# Fitting a minibinder to a saposin B-type protein

A tryptophan sits midway along this site, with a histidine one helical turn away and a patch of greasy side chains beyond it. The target is a saposin B-type domain-containing protein from Cuerna arida, and the binder is an 83-residue design with three helices. Every structure and binding change here comes from computation, not experiment.

Target sequence: MASWTFFVGILLIVSAQRWAEADNLVNLSQEILKKLKTLDAEIANGLGDEKCKSGVKTHADWLKKEVDVCLKAKRAEIRSACEQELAKYPAMIDNFVDTLQRGCRGY

Starting binder: SSSSSEEESEEALAALYFLEMLEIMNQQQDSNLKKLKELLKSTDDEDDSKALAEFIEAREKREEAYKEQKEKILSSASSDDDD

Co-folded model of the target and the binder:
């Protein structure tokens, strides 16, 4: 009886861990896509050097592609690897916005 | 001539900000690409293989863009201040 209860408890913990990892990729991807939308608005405001803005947009467009393809992956190991990679992107996009506001606009 | 001198300083500062952004971006990416390529070798599902290959390709394209942009910036600065 006690060992059956432990098996059920372990199974629930493993299931919750897997669910949390999948949810975490989606939550992270939604954060990244929201930040990329804000970045697009900064680019669209029309201020600043066009080469600088085009350079930032080039990298931002590839980040969006990376997020989109990560969300298509089905296998947990691939989704986990994607999550590890995408965890760096929110801070990276914040730097892109800072570059648009201070570097591309000459301030 | 003072107008030209001031504009060149502002352009140089903008290029330095952009270069700093490129270096921060590149430092955050360089360690995991090999792991992703290893994972691709072990992936049998066609959809997963396609997704992972497209991710790797996108990362490599960003790396190529980084190298081109960095080389342009450094080449321009080197030309101006070399000797």
């Amino acid at each position: 009886m006690a060992s059956w209860t432990f098996f059920v408890g372990i199974l629930l913990i493993v299931s919750a861990q897997r669910w949390a990892e999948a949810d975490n990729l989606v939550n992270l991807s939604q954060e990244i896509l929201k930040k990329l939308k804000t970045l697009d608005a900064e680019i669209a405001n029309g201020l600043g050097d066009e080469k600088c803005k085009s350079g930032v947009k080039t990298h931002a467009d590839w980040l969006k592609k990376e997020v989109d393809v990560c969300l298509k992956a089905k296998r947990a190991e691939i989704r986990s690897a994607c999550e590890q990679e995408l965890a760096k992107y929110p801070a990276m996009i914040d730097n892109f916005v800072d570059t648009l506001q201070r570097g591309c606009r000459g301030y | 001539s003072s107008s030209s001198s001031e504009e060149e300083s502002e352009e140089a500062l903008a290029a330095l900000y952009f270069l700093e952004m490129l270096e921060i971006m590149n430092q955050q990416q360089d360690s995991n690409l090999k792991k992703l390529k290893e994972l691709l070798k072990s992936t049998d599902d066609e959809d997963d293989s396609k997704a992972l290959a497209e991710f790797i390709e996108a990362r490599e394209k960003r790396e190529e863009a980084y190298k081109e942009q960095k080389e342009k910036i450094l080449s321009s600065a080197s030309s101006d201040d070399d000797d």

Binder helix 1 covers target V56, M92 and F96, helix 2 passes target E85 and I78, and helix 3 lies against that tryptophan, target W62. Mutations are always in the binder, and each mutant is compared with the parent, meaning the best design so far.

## Along helices 2 and 3

Start with Q28->H + L39->F + D45->Y. In the parent, Q28 hydrogen bonds through backbone to target K88, L39 rests on target E77 and I78, and D45 pairs with target K74. The combination renders the binder far less potent in the prediction. No reliable pose emerges, so I can only suspect the lost charge pair and added bulk.

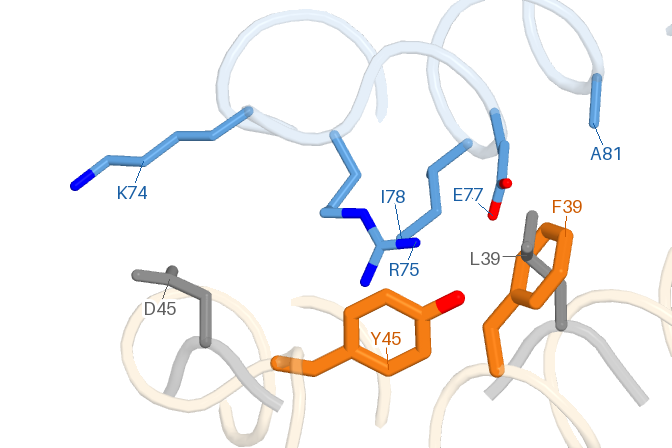
L39->F and D45->Y near target K74, E77 and I78, with old side chains gray, new ones orange and target residues blue. Here and below, any dashes link polar atoms that lie close in one sampled model; the text follows the consensus of the predictions, so the two can differ.

Next is A58->Y + R62->K + A65->T. Binder A58 sits against target W62 and E66, while A65 grazes target T58 and H59. Binder R62 lies along target H59, W62 and L63, salt-bridges to E66 and hydrogen bonds to Y89. My guess from the model is that this greatly weakens binding. The complex is too uncertain to inspect, but tyrosine may crowd the alanine's space, and lysine lacks arginine's broad hydrogen-bonding head.

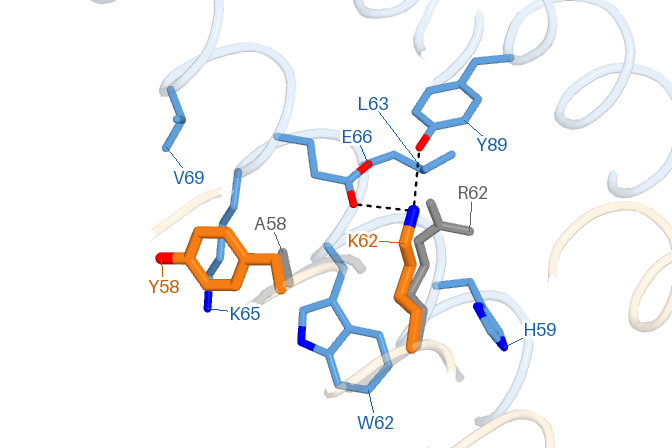
R62->K and A58->Y beside target H59, W62, E66 and Y89.

N32->S + T43->I + S78->A changes a hydrogen bond partner of target E85, a loop residue touching target I78, and a serine with no lasting contact, respectively. Computationally, it likely disfavors complex formation by a wide margin. Without a dependable pose, one possibility is that serine at 32 falls short of the glutamate.

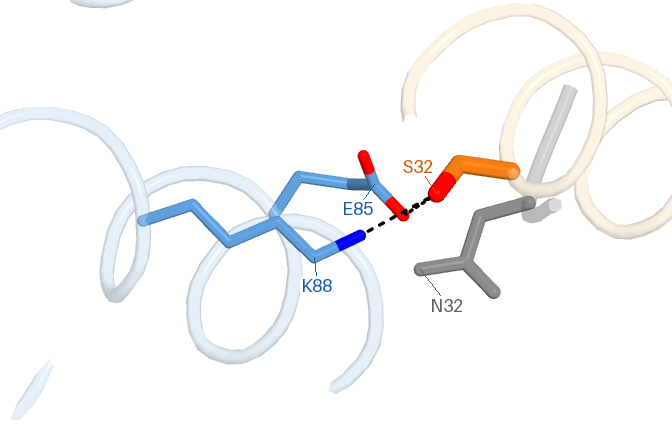
N32->S with target E85 and K88.

## Helix 1, two helix 3 alanines and the outer surface

In Y17->M + M21->F + A58->V, the original Y17 touches target G103, M21 nestles among target V56, F96 and T99, and A58 faces target W62 and E66. The way I see it, this is a large predicted loss for binding. The model finds no convincing arrangement. Rigid phenylalanine and branched valine may fit poorly where a flexible chain and a methyl group sit.

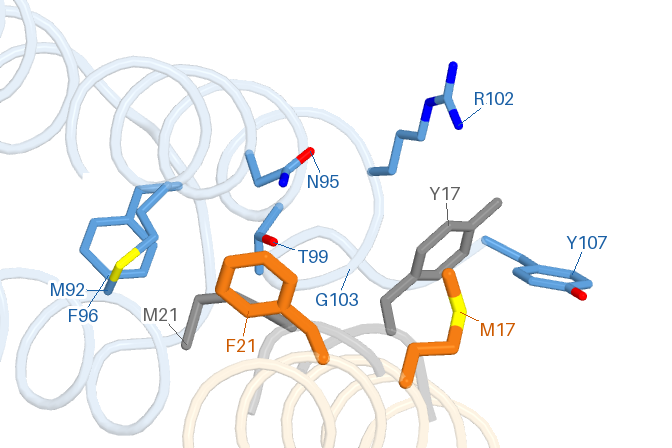
M21->F and Y17->M near target F96, T99 and G103.

Y17->F + N32->D + A51->E revisits the contacts with target G103 and E85 and replaces an alanine lying on target A73. Predicted binding afterward is much weaker. There is no trustworthy structure, though an aspartate at 32 would plausibly repel target E85.

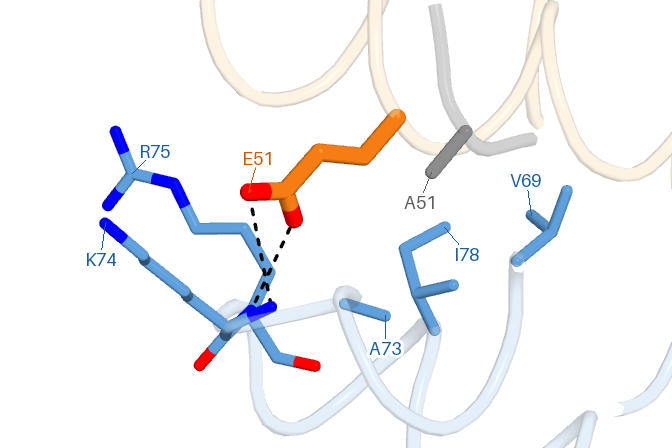
A51->E beside target V69, A73 and K74.

E10->K + S49->A + S76->G involves only residues without persistent target contacts. It renders the binder more potent in the model, and this mutant becomes the parent. The new residues make no steady contacts either, so the contacts don't explain the gain. Reduced negative charge or alanine's liking for helices might contribute.

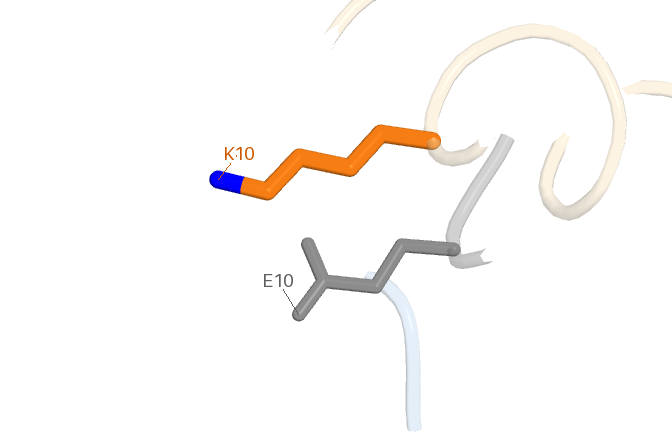
E10->K, with no target residue close enough to draw.

## The methionine patch and the polar contacts

Now take A14->N + M21->L + M25->Y. Binder A14 tucks against target D49 and C52, M21 against target V56, F96 and T99, and M25 against target H59, M92 and F96. Going by the prediction, my guess is that this sharply weakens binding. N14 moves to target C104 and R105, L21 only brushes target T99, and Y25 keeps target M92 while hydrogen bonding to N95. Both methionine positions give up target F96, which suggests that being hydrophobic is not enough here and shape matters too.

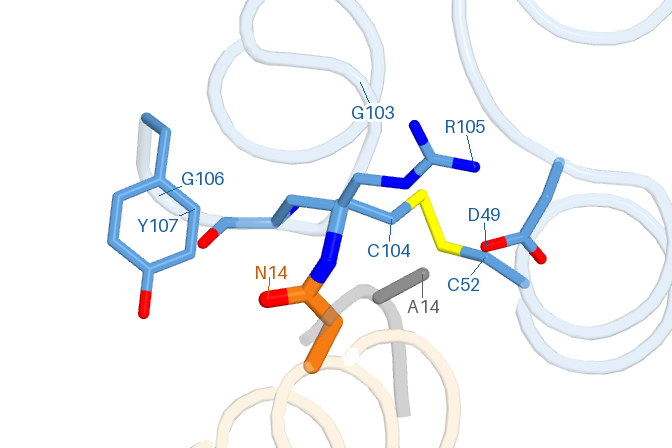
A14->N among target D49, C52, C104 and R105.

M21->T + F55->Y + R62->K alters the same methionine, the phenylalanine on target E66, C70 and E85, and the arginine beside target W62. It likely disfavors complex formation strongly, according to the model. The pose shifts, with T21 now at target M92, N95 and F96 and Y55 hydrogen bonding to target E66. Binder K62 salt-bridges to target E66 and E85 but leaves H59 and L63. The new polar contacts apparently cannot repay the disturbed packing.

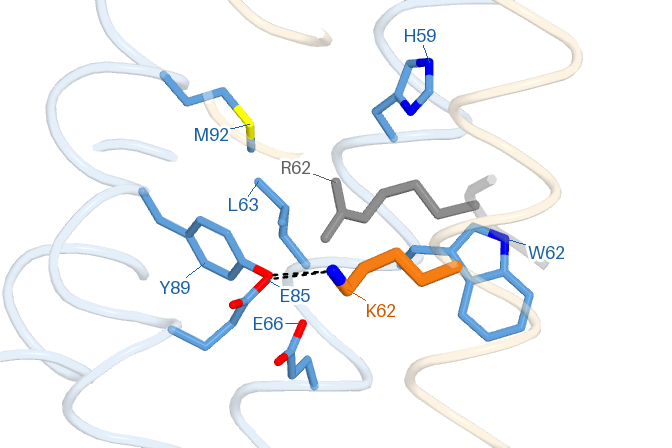
R62->K with target H59, W62, L63, E66 and E85.

With A14->E + F18->H + D48->E, the residues replaced are the alanine by target D49 and C52, the ring on target G55 and V56, and an aspartate that hydrogen bonds to the backbone of target K74 and R75. I read the computed result as a heavy loss for binding. E48 keeps those backbone bonds, but E14 and H18 merely skim the area around target R105 and Y107, and binder M21 loses target V56. That points to helix 1, where glutamate would be an awkward neighbor for target D49.

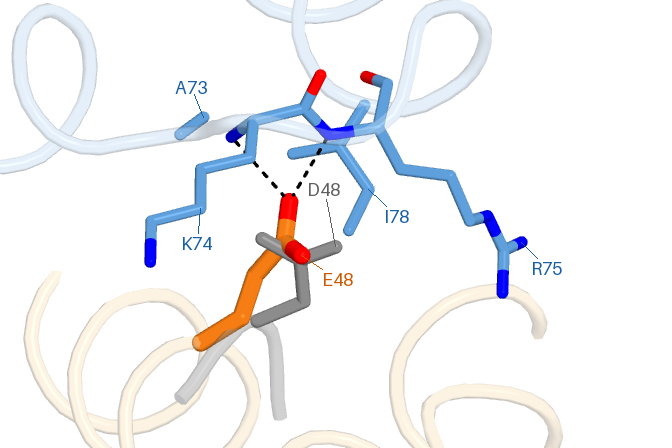
D48->E at target A73, K74, R75 and I78.

E11->D + N32->D + D48->A changes an acid close to target D49, the hydrogen bond to target E85, and the grip on the target K74–R75 backbone. Modelled binding is far weaker. D11 has no regular partner, D32 pairs with target K88 but sits beside negatively charged E85, and A48 only touches target R75. Repulsion and lost hydrogen bonds are both plausible costs.

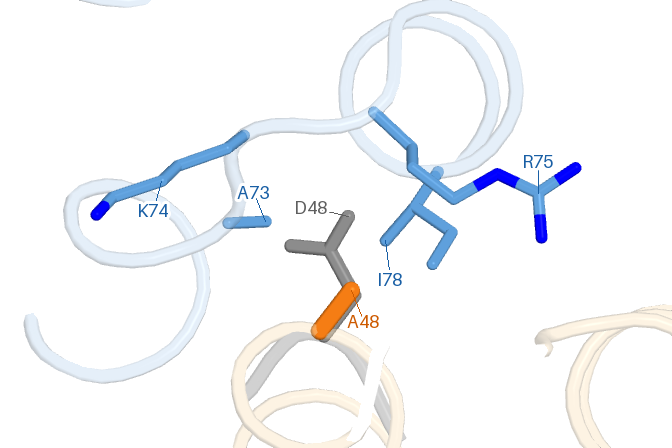
D48->A next to target K74, R75 and I78.

F18->W + M21->R + M25->Q replaces the trio covering target G55, V56, H59, M92, F96 and T99. This is predicted to render the binder much less potent. W18 spreads onto target H59, F96 and T99, but R21 turns to target N95 and a salt bridge with D98, and Q25 retains only target M92. A larger ring probably cannot make up for two polar residues on a greasy patch.

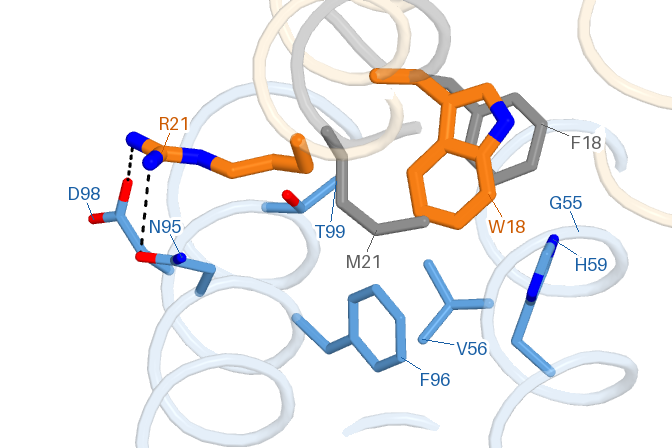
F18->W and M21->R around target V56, H59, F96 and D98.

For F18->Y + R59->L + Q69->D, the parent has F18 on target G55 and V56, R59 salt-bridged to target E85, and Q69 hydrogen bonded to target H59. My guess, following the computation, is a steep drop in binding. Y18 adds target C52 and D69 keeps its hydrogen bond, while L59 lies against target E66 and E85 with no charge to offer. Leaving those acids beside a leucine looks costly, though binder Y17 also loses target G103.

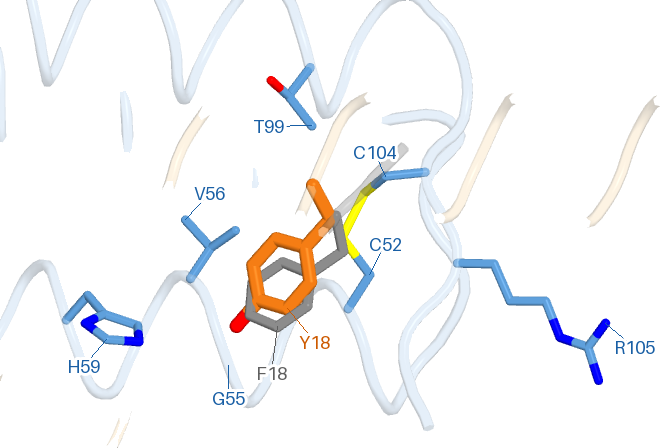
F18->Y near target C52, G55 and V56.

Consider Y17->S + F18->P + E54->P. In this parent, Y17 touches target G103 and Y107 and hydrogen bonds to the latter's backbone, F18 covers target G55 and V56, and E54 leans on target V69. In the model, this likely disfavors complex formation severely. No credible pose results. Prolines lack the backbone NH that a helix needs, so both binder helices may be distorted.

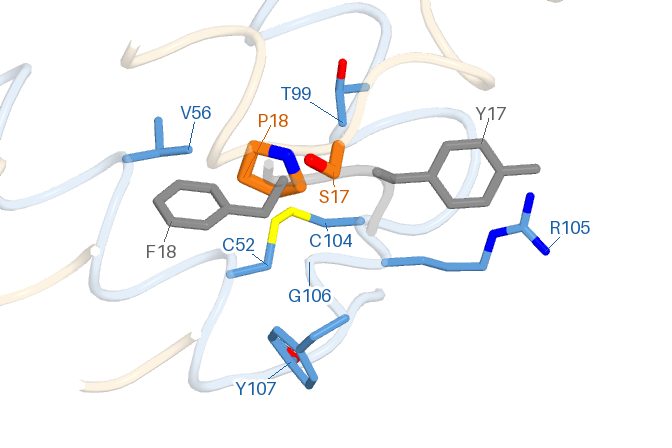
F18->P and Y17->S near target C52, V56 and Y107.

M25->S + A51->S + F55->M swaps residues that contact target H59, M92 and F96, target A73, and target E66, C70 and E85, respectively. As I see it, the prediction is a major loss for binding. The binder's placement is unresolved, but the mutant plausibly sheds too much nonpolar surface on both helices.

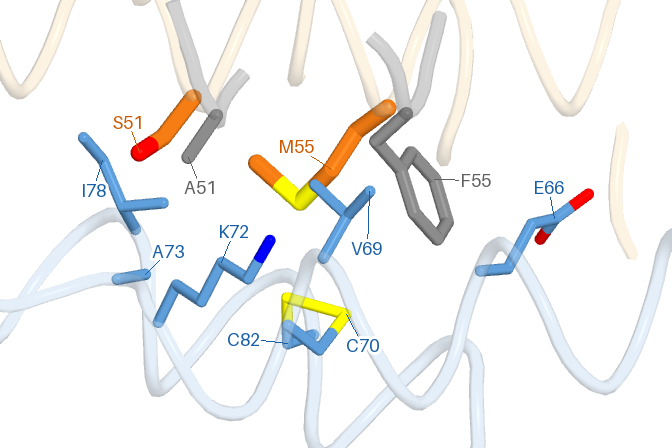
F55->M and A51->S by target E66, C70 and A73.

## Around target D49, E85 and H59

In E11->K + T43->V + K72->G, the parent's E11 sits near the like-charged target D49, its T43 scarcely reaches target I78, and its K72 has no stable contact. Computed binding is stronger, so these mutations join the parent. K11 only grazes target D49, while V43 settles onto target I78. Binder D44 gains a salt bridge to target R75, and binder Q69 a hydrogen bond to the backbone of target G55. Relieved repulsion and a snugger loop may both help. Isoleucine at 43 appeared in a much poorer mutant, so I wouldn't credit hydrophobicity alone.

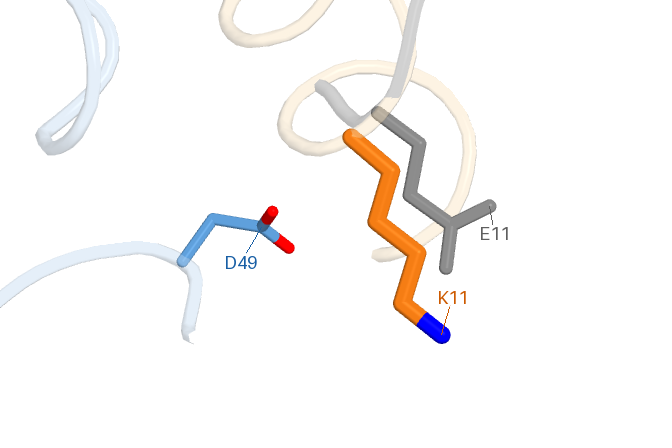
E11->K with target D49.

A15->G + R59->M + A65->S changes an alanine without a steady partner, the arginine against target E66 and E85, and an alanine skimming target T58 and H59. It renders the binder far less potent, by the model's estimate. M59 touches target E85 without a salt bridge, G15 and S65 make only glancing contacts, and binder A14 leaves target D49 and C52. As with leucine, the missing charge at 59 is a suspect, and glycine may loosen helix 1.

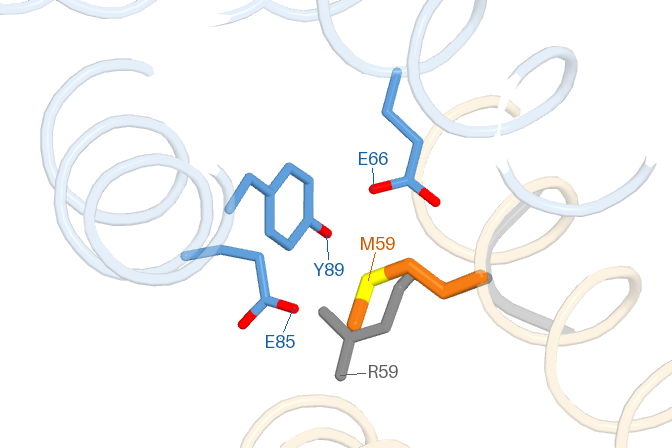
R59->M beside target E66, E85 and Y89.

A14->L + F18->Y + M25->Y enlarges residues lying on target D49, C52 and C104, target G55 and V56, and target H59, M92 and F96, respectively. My guess from the modelling is that it weakens binding. Y25 keeps its neighbors and adds a hydrogen bond to target H59. However, L14 moves to target G103, Y18 moves to target C52 and T99, and binder M21 loses target V56 and F96. The extra bulk seems to unseat helix 1.

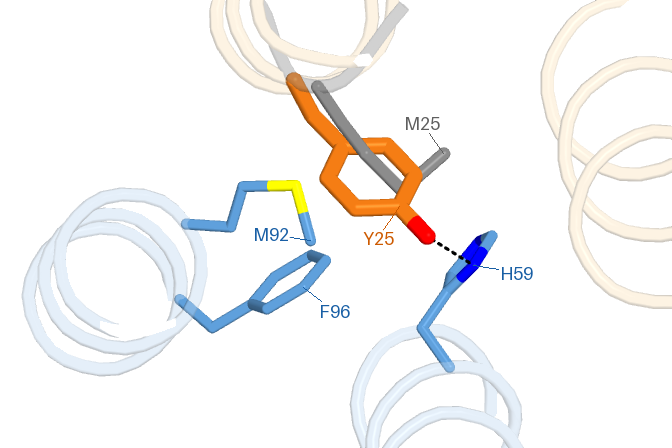
M25->Y against target H59, M92 and F96.

A14->L + M25->Y + A65->S repeats two of those mutations, keeps F18, and changes the alanine near target T58 and H59. The computation says this likely disfavors complex formation greatly. L14 ends up at target R102, Y25 holds only target M92, S65 barely makes contact, and binder F18 leaves target G55 and V56. Helix 1 again looks displaced, and the two mutants differ at both 18 and 65, so neither position alone explains the deeper drop.

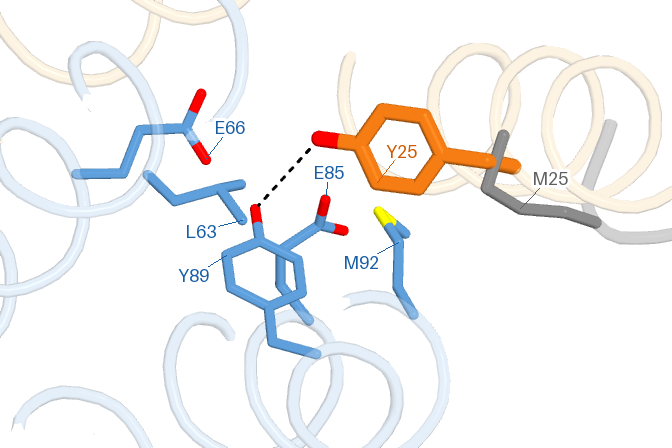
M25->Y with the old binder overlaid on the new pose, near target L63, Y89 and M92.

Y17->W + M21->N + D44->W replaces the tyrosine at target G103 and Y107, the methionine on target V56, F96 and T99, and the aspartate paired with target R75. The way I see it, this is a big computed loss for binding. W17 just brushes target T99 and R102, N21 hydrogen bonds to target T99, and W44 hardly reaches target R75. Close packing and a salt bridge seem to have been traded for very little.

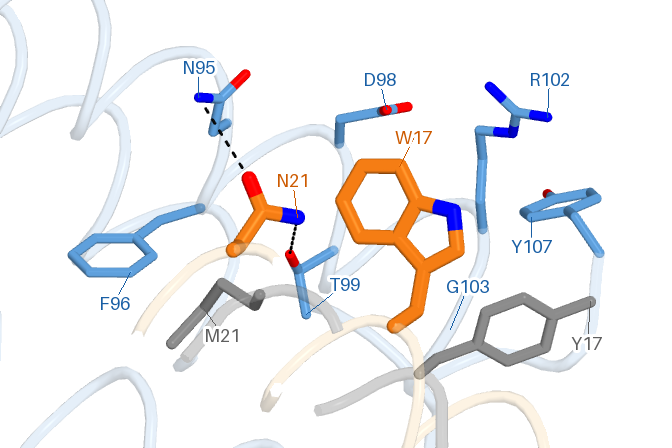
Y17->W and M21->N near target F96, T99, R102 and Y107.

## What this target wants

The best design carries E10->K + E11->K + T43->V + S49->A + K72->G + S76->G. It has a confidently modelled interface and is predicted to bind far better than the start.

Final binder: SSSSSEEESKKALAALYFLEMLEIMNQQQDSNLKKLKELLKSVDDEDDAKALAEFIEAREKREEAYKEQKEGILSGASSDDDD

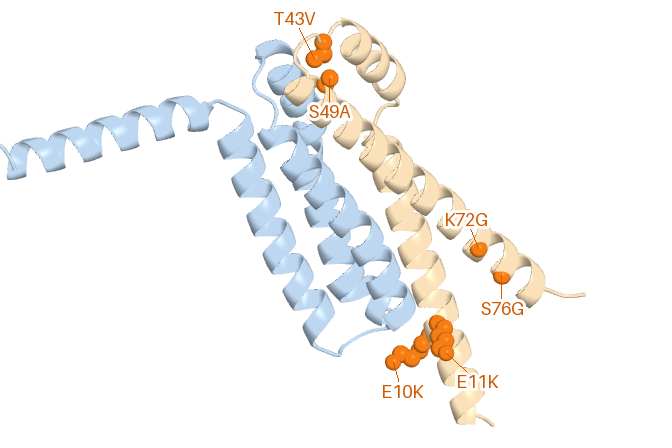
The whole final complex, with the target pale blue, the binder pale orange and side chains that differ from the start as orange spheres.

Mutations always came in groups, so the lessons for single positions are inferences. On helix 1, the predictions favor a small residue at 14, tyrosine at 17, phenylalanine at 18, and flexible, nonpolar methionines at 21 and 25 over the patch around target F96. On helix 3, they favor alanines at 51 and 58, phenylalanine at 55, and arginines at 59 and 62 facing target E85 and E66.

Toward the edge, they favor neutral asparagine at 32 for target E85, and aspartates at 44, 45 and 48 for the target K74–R75 loop. Both gains leave the core intact, and the second pairs valine at 43, on target I78, with lysine in place of the acid near target D49. The things to avoid, as modelled, are acids beside target D49 or E85, polar or reshaped replacements for the methionines, extra bulk at 14 or 58, uncharged residues at 59, and prolines within the binding helices.